The target is a bacterial acylphosphatase.

Target sequence: MIAKHLILSGRVQGVGFRDWMVTRARRLALAGWVRNRADGTLEALVAGDAPAVEELLRACRRGPPLADVTDIVETFAEPPAEPGFVKRATG

Starting antibody Fv, numbered sequentially along each chain: VH: EVQLVQSGRGLVRPGGSLRLSCAASGFTFDDYIMSWVRQGPGMGLEWVSTILMDGNITYYVDSVKGRFTISRDNSKDTLFLHMTSLRAEDTAVYYCAKALLEFNSLRDFDSWGQGTLVTVSS VL: DIVMTQSPSTLSASVGDRVTITCRASQSIYNWLAWYQQKPGKAPKLLMYKASTLHTGVPSRFSGSGSGTEFTLTISSLQTDDFATYYCQKTFEVPLTFGPGTKVEIK

The predicted pose of the binder on its target:
């Protein structure tokens, strides 16, 4: 199992990215959360089986149709305490 | 009522093949991870295989990789296990099992089929 | 791979006894552990998940504790319906390995 903290930059807010990511992460059986950041970036914690995490990361490079992802910063993290994948309030 | 109804038992020779099925009802099949768990005579439980909701990602215990294929038909609410190159040590009761929560990262099995006996014998 | 062990392998007890079963993981699995009860000829029944969360419909005499590498299932006052084999299972991440089981028998 792996867990990654993600910061996505570019046109990533106001384009349906959080809902898109929740839908995909749930179907990959991943745990974690996603939220907007006040600085205009998107932040997520993603945890699960390595093939599923890597698939979500690959999908995030494209994102939903209106997104324009210019960078993803990945760091290893501790897995979340609770199951499921949810949106969180802007941080 | 959640129900998982498994197909009938199989008797095969070593090297043979068999396909197990598990028909689901009483829940939204497409939204749940499904798994196969087996139990040899007088033995404990052994996880065999897991398939994610879309059927695109599958996992296997090492002893069955390359020989067993898990699949699902979400239009018919049915889970399958196609077993090939069967060995004596594959003799077990095979259970299908449903994950506890929909879209679940936890793989706790809250509903189980009745079990299908597979006997691999010369 | 993470190895799951259980102790004892067999336990003799009387109705009313407090019974404790231990499950150990070779590496930390946080609280990602489930407990199952199985009676002969029957499919397993989920008792607990996330180490200590009681599954719906399971009697309150069952409780679970632990995190990391050591977990316990406790039956506070054993009933006749509780004579069975108990399995722990590593959850969340494949392989979804089961422990070898603990058989609880009538003394």
């Amino acid at each position: 199992m792996i867990a990654k903290h993600l910061i996505l930059s570019g046109r990533v807010q106001g384009v349906g990215f959080r809902d898109w990511m929740v839908t995909r992460a749930r179907r990959l059986a991943l745990a974690g959360w996603v939220r907007n950041r006040a600085d205009g970036t998107l932040e997520a914690l993603v945890a699960g089986d390595a093939p599923a995490v890597e698939e979500l990361l690959r999908a995030c490079r494209r994102g939903p149709p209106l997104a324009d992802v210019t960078d993803i910063v990945e760091t290893f993290a501790e897995p979340p305490a609770e199951p499921g994948f949810v949106k969180r309030a802007t941080g | 009522e959640v129900q998982l109804v498994q197909s009938g038992r199989g008797l095969v020779r070593p090297g043979g093949s068999l396909r197990l099925s598990c028909a689901a009802s009483g829940f939204t099949f497409d939204d749940y991870i499904m798994s196969w768990v087996r139990q040899g005579p007088g033995m404990g439980l052994e996880w065999v295989s897991t398939i994610l909701m879309d059927g695109n990602i599958t996992y296997y215990v090492d002893s069955v990789k390359g020989r067993f294929t898990i699949s699902r038909d979400n239009s018919k609410d049915t889970l399958f296990l196609h077993m090939t190159s069967l060995r004596a040590e594959d003799t077990a009761v095979y259970y299908c099992a449903k994950a506890l929560l929909e879209f679940n990262s936890l793989r706790d099995f809250d509903s189980w089929g009745q079990g299908t006996l597979v006997t691999v014998s010369s | 791979d993470i190895v799951m062990t259980q102790s004892p392998s067999t336990l003799s007890a009387s109705v009313g006894d407090r019974v404790t079963i231990t499950c150990r993981a070779s590496q930390s699995i946080y609280n990602w552990l489930a407990w199952y009860q199985q009676k002969p000829g029957k499919a397993p029944k989920l008792l607990m998940y996330k180490a200590s969360t009681l599954h719906t419909g399971v009697p309150s005499r069952f409780s679970g504790s632990g995190s990391g590498t050591e977990f316990t299932l406790t039956i506070s006052s054993l009933q006749t319906d509780d004579f069975a084999t108990y399995y722990c299972q590593k959850t969340f991440e494949v392989p979804l390995t089961f422990g070898p089981g603990t058989k609880v028998e009538i003394k």

All structures and binding outcomes described here come from computation, and none has been measured.

## Candidate 1: VL E93K

Given VL E93K, the variant is expected to fall far short of the current lead, the starting design, in binding the target. VL E93, in CDR-L3, rests against target M1 and hydrogen bonds to its backbone, but also lies near the like charge of target D49. Lysine might seem to complement D49, yet the variant cannot be placed reliably on the target. One possibility is that a long, positive side chain is unwelcome beside M1, the target's amino terminus.

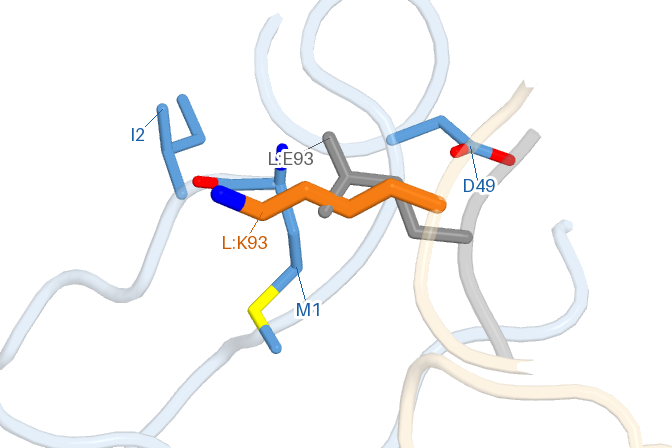
VL E93K is overlaid on the earlier design's pose near target M1, I2 and D49, with the old side chain gray, the new one orange and target residues blue. Throughout, dashed lines are the polar contacts of just the one model drawn; some don't hold up in repeat predictions, and the text doesn't count them.

## Candidate 2: VH N104D

With VH N104D, the binder may well bind the target about as before. The asparagine, in CDR-H3, only grazes target A29 and P83. Aspartate keeps these faint contacts and also brushes target G84. The two side chains are similar in size, and the position appears too loosely engaged for the added charge to matter. The swap is not kept.

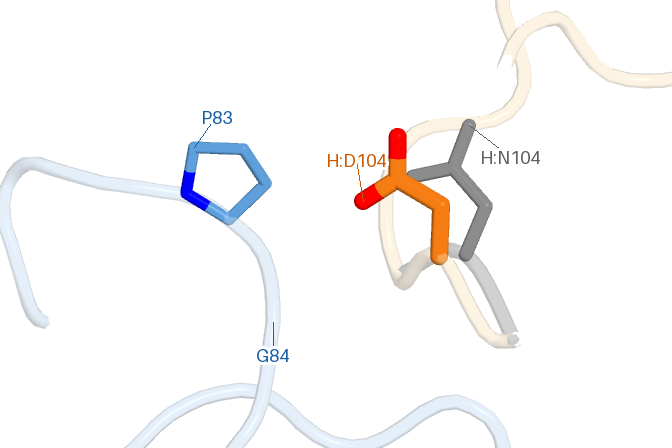
VH N104D is shown with target P83 and G84.

## Candidate 3: VH M53D

Once VH M53D is introduced, binding is expected to decrease sharply relative to the current lead. The methionine, in CDR-H2, lies against target R27, and the aspartate variant has no dependable modelled placement. An acid beside an arginine looks attractive, but R27 already forms salt bridges with VH D31 and D54. The swap probably removes useful nonpolar contact while crowding more negative charge into this corner.

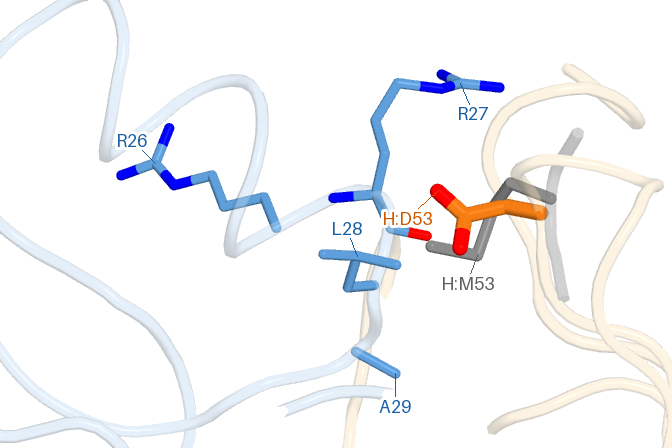
VH M53D is overlaid on the earlier design's pose beside target R26, R27, L28 and A29.

## Candidate 4: VH D54Y + VH F103I

For VH D54Y + VH F103I, the prediction is much looser binding. In the current lead, VH D54 in CDR-H2 forms a salt bridge with target R27, and VH F103 in CDR-H3 leans on the neighboring target R26. The pair of swaps removes a charge and replaces a flat ring with a branched side chain, altering two contacts with the same helix. The resulting pose is uncertain, and this candidate alone cannot divide the loss between the swaps.

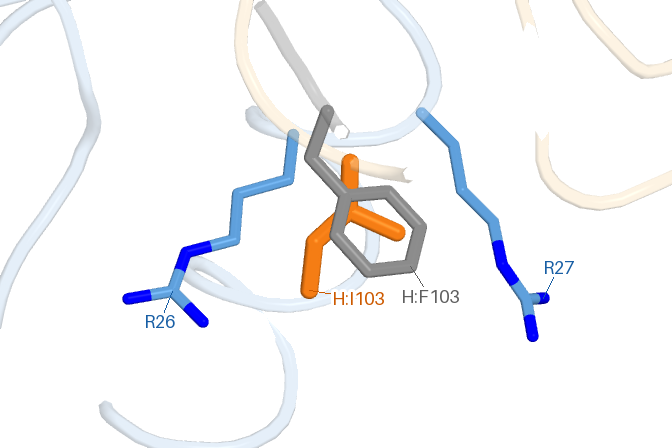
VH F103I is shown with target R26 and R27.

## Candidate 5: VH I57A

VH I57A probably makes a worse binder. The isoleucine, in CDR-H2, has only marginal contact with target L28, yet shortening it to alanine leaves the model without a trustworthy pose. So small a contact does not explain the loss. Isoleucine may support the shape of its loop or help shield the edge of the interface.

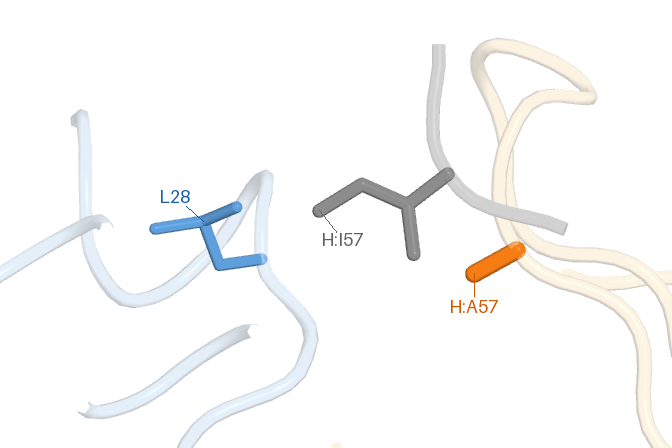
VH I57A is shown with target L28.

## Candidate 6: VH D54Y

Given VH D54Y alone, the variant is expected to fall short of the current lead in binding. Tyrosine cannot reproduce the aspartate's salt bridge to target R27, and no reliable pose emerges, which suggests that the charge pair matters. The predicted loss is smaller than in candidate 4, so VH F103I appears to have added a cost there, at least alongside VH Y54.

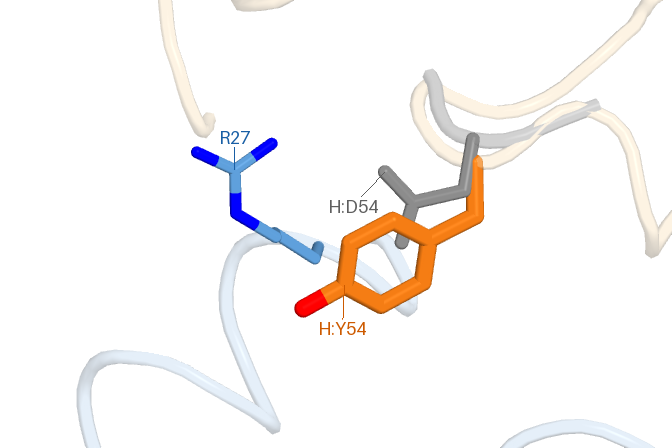
VH D54Y is shown with target R27.

## Candidate 7: VL K50R

With VL K50R, the binder may well hold the target much as it did before. Lysine at this CDR-L2 position forms a salt bridge with target E82 and sits against target P83, and arginine does both as well. Each offers a positive tip on a long stem, which seems to be what this part of the target loop needs. The current lead retains lysine.

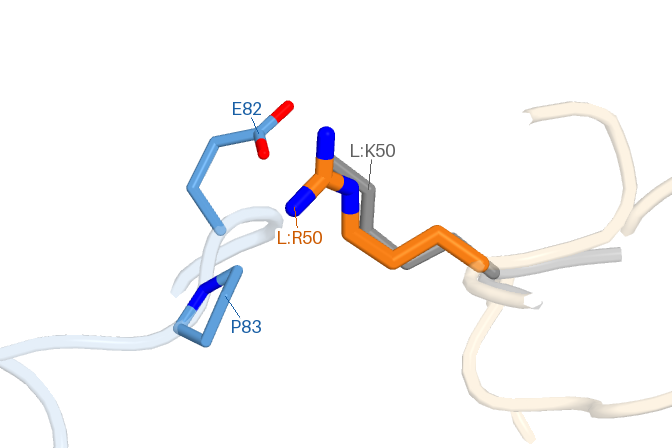
VL K50R is shown with target E82 and P83.

## Candidate 8: VH L52T

With VH L52T in place, binding is expected to decrease relative to the current lead. The leucine, in CDR-H2, makes a hydrophobic contact with target L28, whereas the threonine variant cannot be positioned with confidence. Threonine is shorter and partly polar, so it probably covers the target leucine less well.

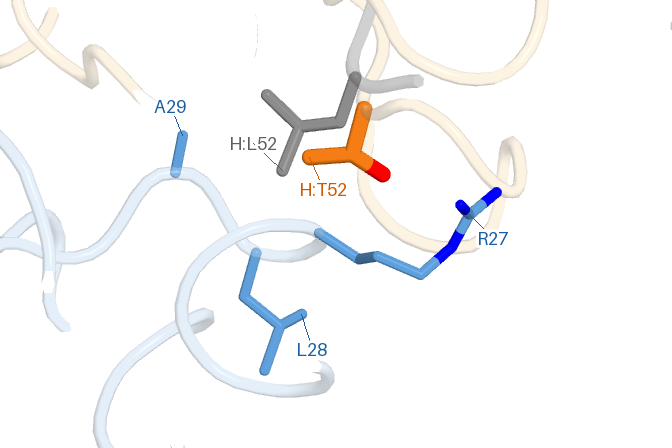
VH L52T is shown with target R27, L28 and A29.

## Candidate 9: VL Y30V

For VL Y30V, predicted binding is about the same as for the current lead. The tyrosine, in CDR-L1, touches target M1 and P79 and hydrogen bonds to target E78. Valine makes no persistent contact with the target, although nearby VL W32 now meets target P83. Either that new contact compensates, or the tyrosine contributes less than its contacts suggest. The swap is not adopted.

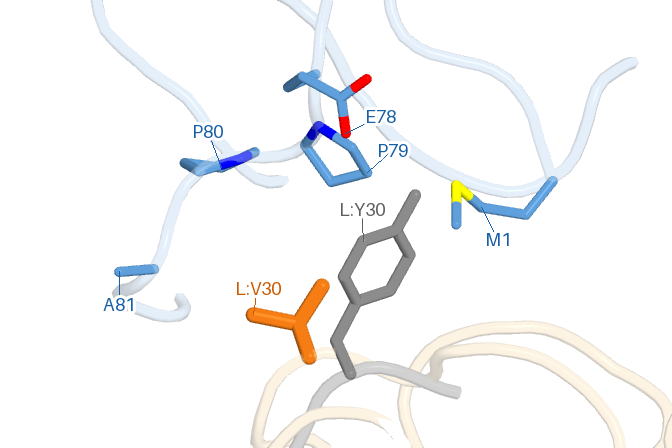
VL Y30V is shown with target M1, E78, P79, P80 and A81.

## Candidate 10: VH S105A + VL Y30R

VH S105A + VL Y30R probably makes a better binder. VH S105, in CDR-H3, only skims target A29, L30, A31, P83 and G84, while alanine settles against P83. Removing a hydroxyl plausibly suits this largely nonpolar patch. At VL position 30, arginine gives up the tyrosine's contacts with target M1 and E78, stays against target P79 and adds a hydrogen bond to the P79 backbone. Elsewhere, VL F92 loses contact with target A47.

Neither swap is tested alone, so the gain belongs to the pair. Both are carried forward in the current lead.

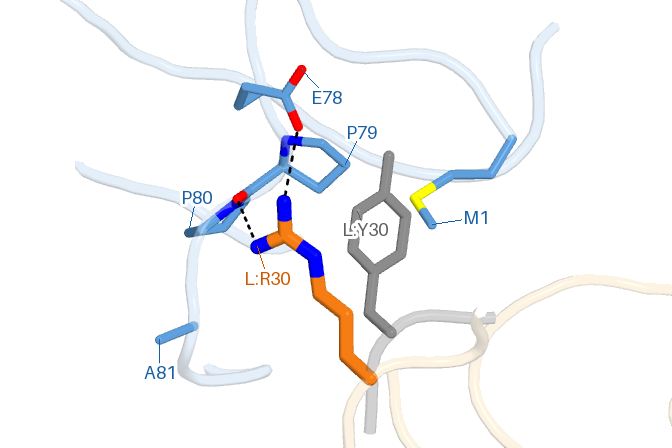
VL Y30R is shown with target M1, E78, P79, P80 and A81.

## Candidate 11: VL E93S

Given VL E93S, the variant is expected to surpass the current lead in binding the target. Serine keeps the contact with target M1 but loses the glutamate's hydrogen bond to its backbone, so that bond appears dispensable. Removing an acid from the vicinity of target D49 may help, although the close approach of the two charges was noted only in the starting design. Since lysine fared so poorly here, the likely preference is for an uncharged side chain. VL E93S joins the current lead.

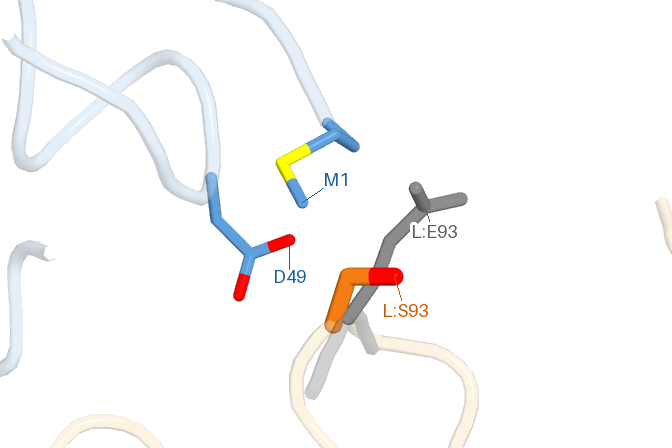
VL E93S is shown with target M1 and D49.

## Candidate 12: VH L106I

With VH L106I, the binder may well bind the target less strongly. Both leucine and isoleucine at this CDR-H3 position contact target P83, but their surroundings differ. In the variant, VH A105 leaves P83 for target L30 and A31, and VL W32 gains contact with target P79. Isoleucine branches closer to the backbone and may shift the loop into a less favorable fit, despite the added contacts. Leucine stays.

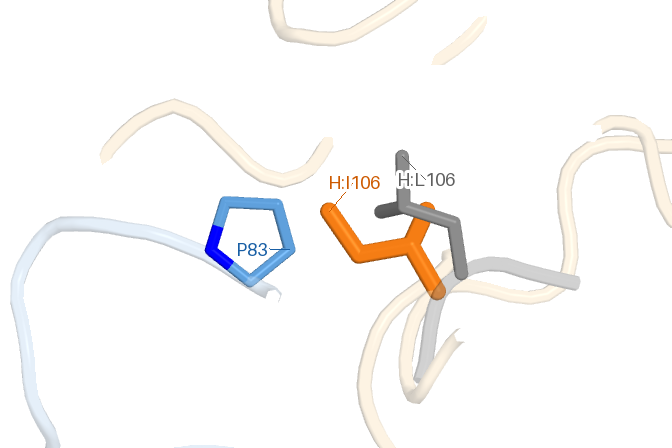
VH L106I is shown with target P83.

## Candidate 13: VH D30T + VH M53G

Once VH D30T + VH M53G is introduced, binding is expected to decrease relative to the current lead. VH D30, in CDR-H1, has a backbone hydrogen bond with target R27, which threonine only brushes. Glycine at VH position 53 loses the methionine's contact with R27 and makes no lasting replacement. The salt bridge from the unchanged VH D54 to R27 also disappears, and VH A105 moves from target P83 to L30. The loss probably reflects a general loosening around R27, though the share of each swap is unknown.

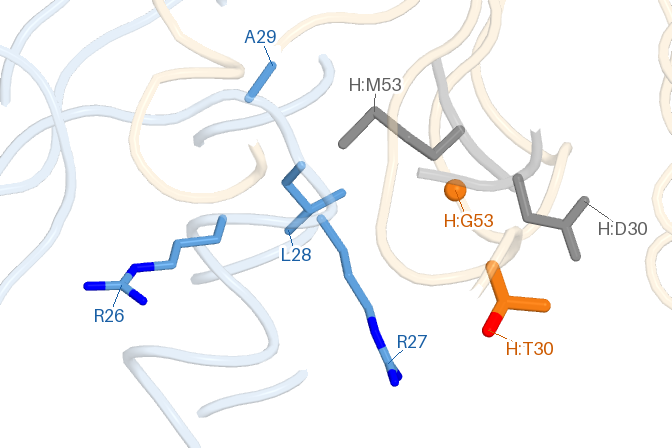
VH M53G and VH D30T are shown with target R26, R27, L28 and A29.

## Candidate 14: VL S93F

For VL S93F, the prediction is binding level with the current lead. Phenylalanine lies against target M1 just as serine does, and the larger ring finds no additional partner. Together with the glutamate and lysine results, this suggests that neutrality matters more than size at this position. Serine is retained.

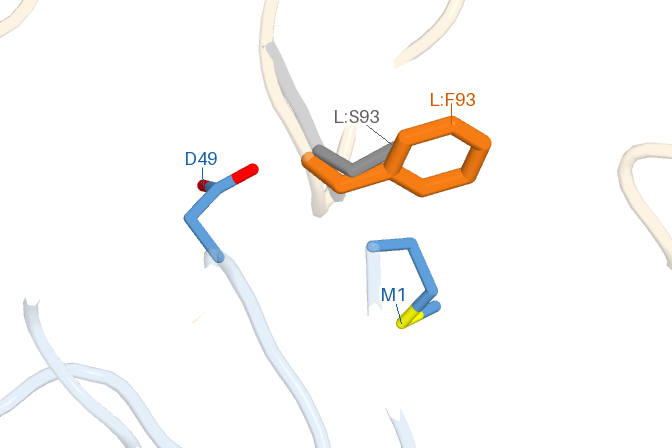
VL S93F is shown with target M1 and D49.

## Candidate 15: VH F103L

VH F103L probably makes a better binder. In the current lead, the phenylalanine presses against target R26 and R27. Leucine only grazes them, while VH A105 gains contact with target L30. The smaller side chain may let CDR-H3 settle more closely on the nonpolar patch, although the contacts do not establish this. Size alone is unlikely to be the explanation, because isoleucine appeared to add to the loss in candidate 4. That was a different background, but the position of the branch may matter, as at VH L106. The swap is kept.

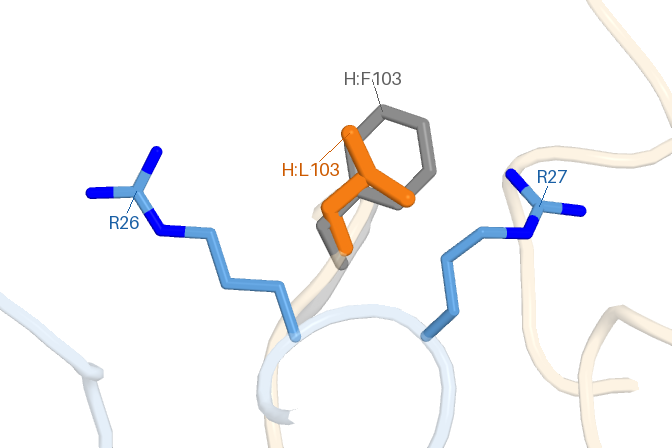
VH F103L is shown with target R26 and R27.

## What the predictions favor

The best design is candidate 15, which carries VH F103L + VH S105A + VL Y30R + VL E93S. It is predicted to bind far better than the starting design, and its interface is modelled with confidence.

Final sequence: VH: EVQLVQSGRGLVRPGGSLRLSCAASGFTFDDYIMSWVRQGPGMGLEWVSTILMDGNITYYVDSVKGRFTISRDNSKDTLFLHMTSLRAEDTAVYYCAKALLELNALRDFDSWGQGTLVTVSS VL: DIVMTQSPSTLSASVGDRVTITCRASQSIRNWLAWYQQKPGKAPKLLMYKASTLHTGVPSRFSGSGSGTEFTLTISSLQTDDFATYYCQKTFSVPLTFGPGTKVEIK

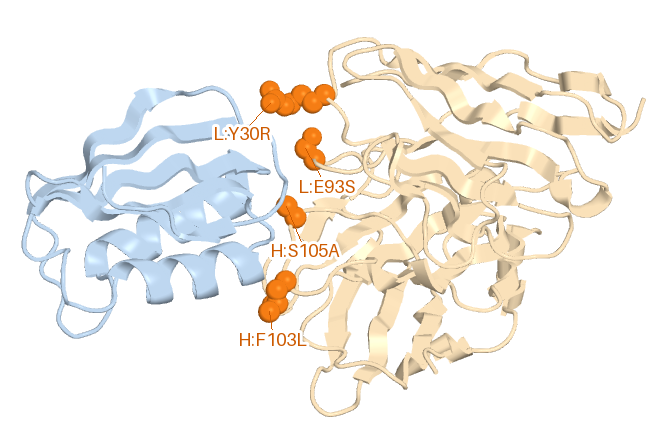
The whole final complex is shown with the target pale blue, the binder pale orange and the side chains that differ from the start as orange spheres.

The predictions favor a binder that surrounds target R27, with acids at VH D31 and D54, a backbone hydrogen bond from VH D30 and nonpolar contact from VH M53. Beside it, target L28 and A29 are met by hydrophobic VH L52 and I33. VH I57 is also worth preserving, and in the final model it reaches target P51, A52 and E55.

The nonpolar patch formed by target A29, L30 and P83 suits small VH A105, although that swap was only tested in a pair. VH L106, VL F92 and VL K50 complete the cover over P83, and leucine is the preferred residue tried at VH position 103. The target's acids are matched by positive side chains: lysine or arginine at VL position 50 for E82, and VH R107 for D49, which also contacts VH Y59 and VL V94. Beside target M1, VL position 93 does best uncharged, whether small or large. VL position 30 appears permissive, and its arginine is not among the main contacts of the final model.

The predictions argue against lysine at VL position 93, aspartate at VH position 53, removing the VH D54 charge, shortening VH L52 or I57, and isoleucine at VH position 106 or possibly 103. Above all, they disfavor trading established contacts for a charge that merely looks complementary to a nearby target residue.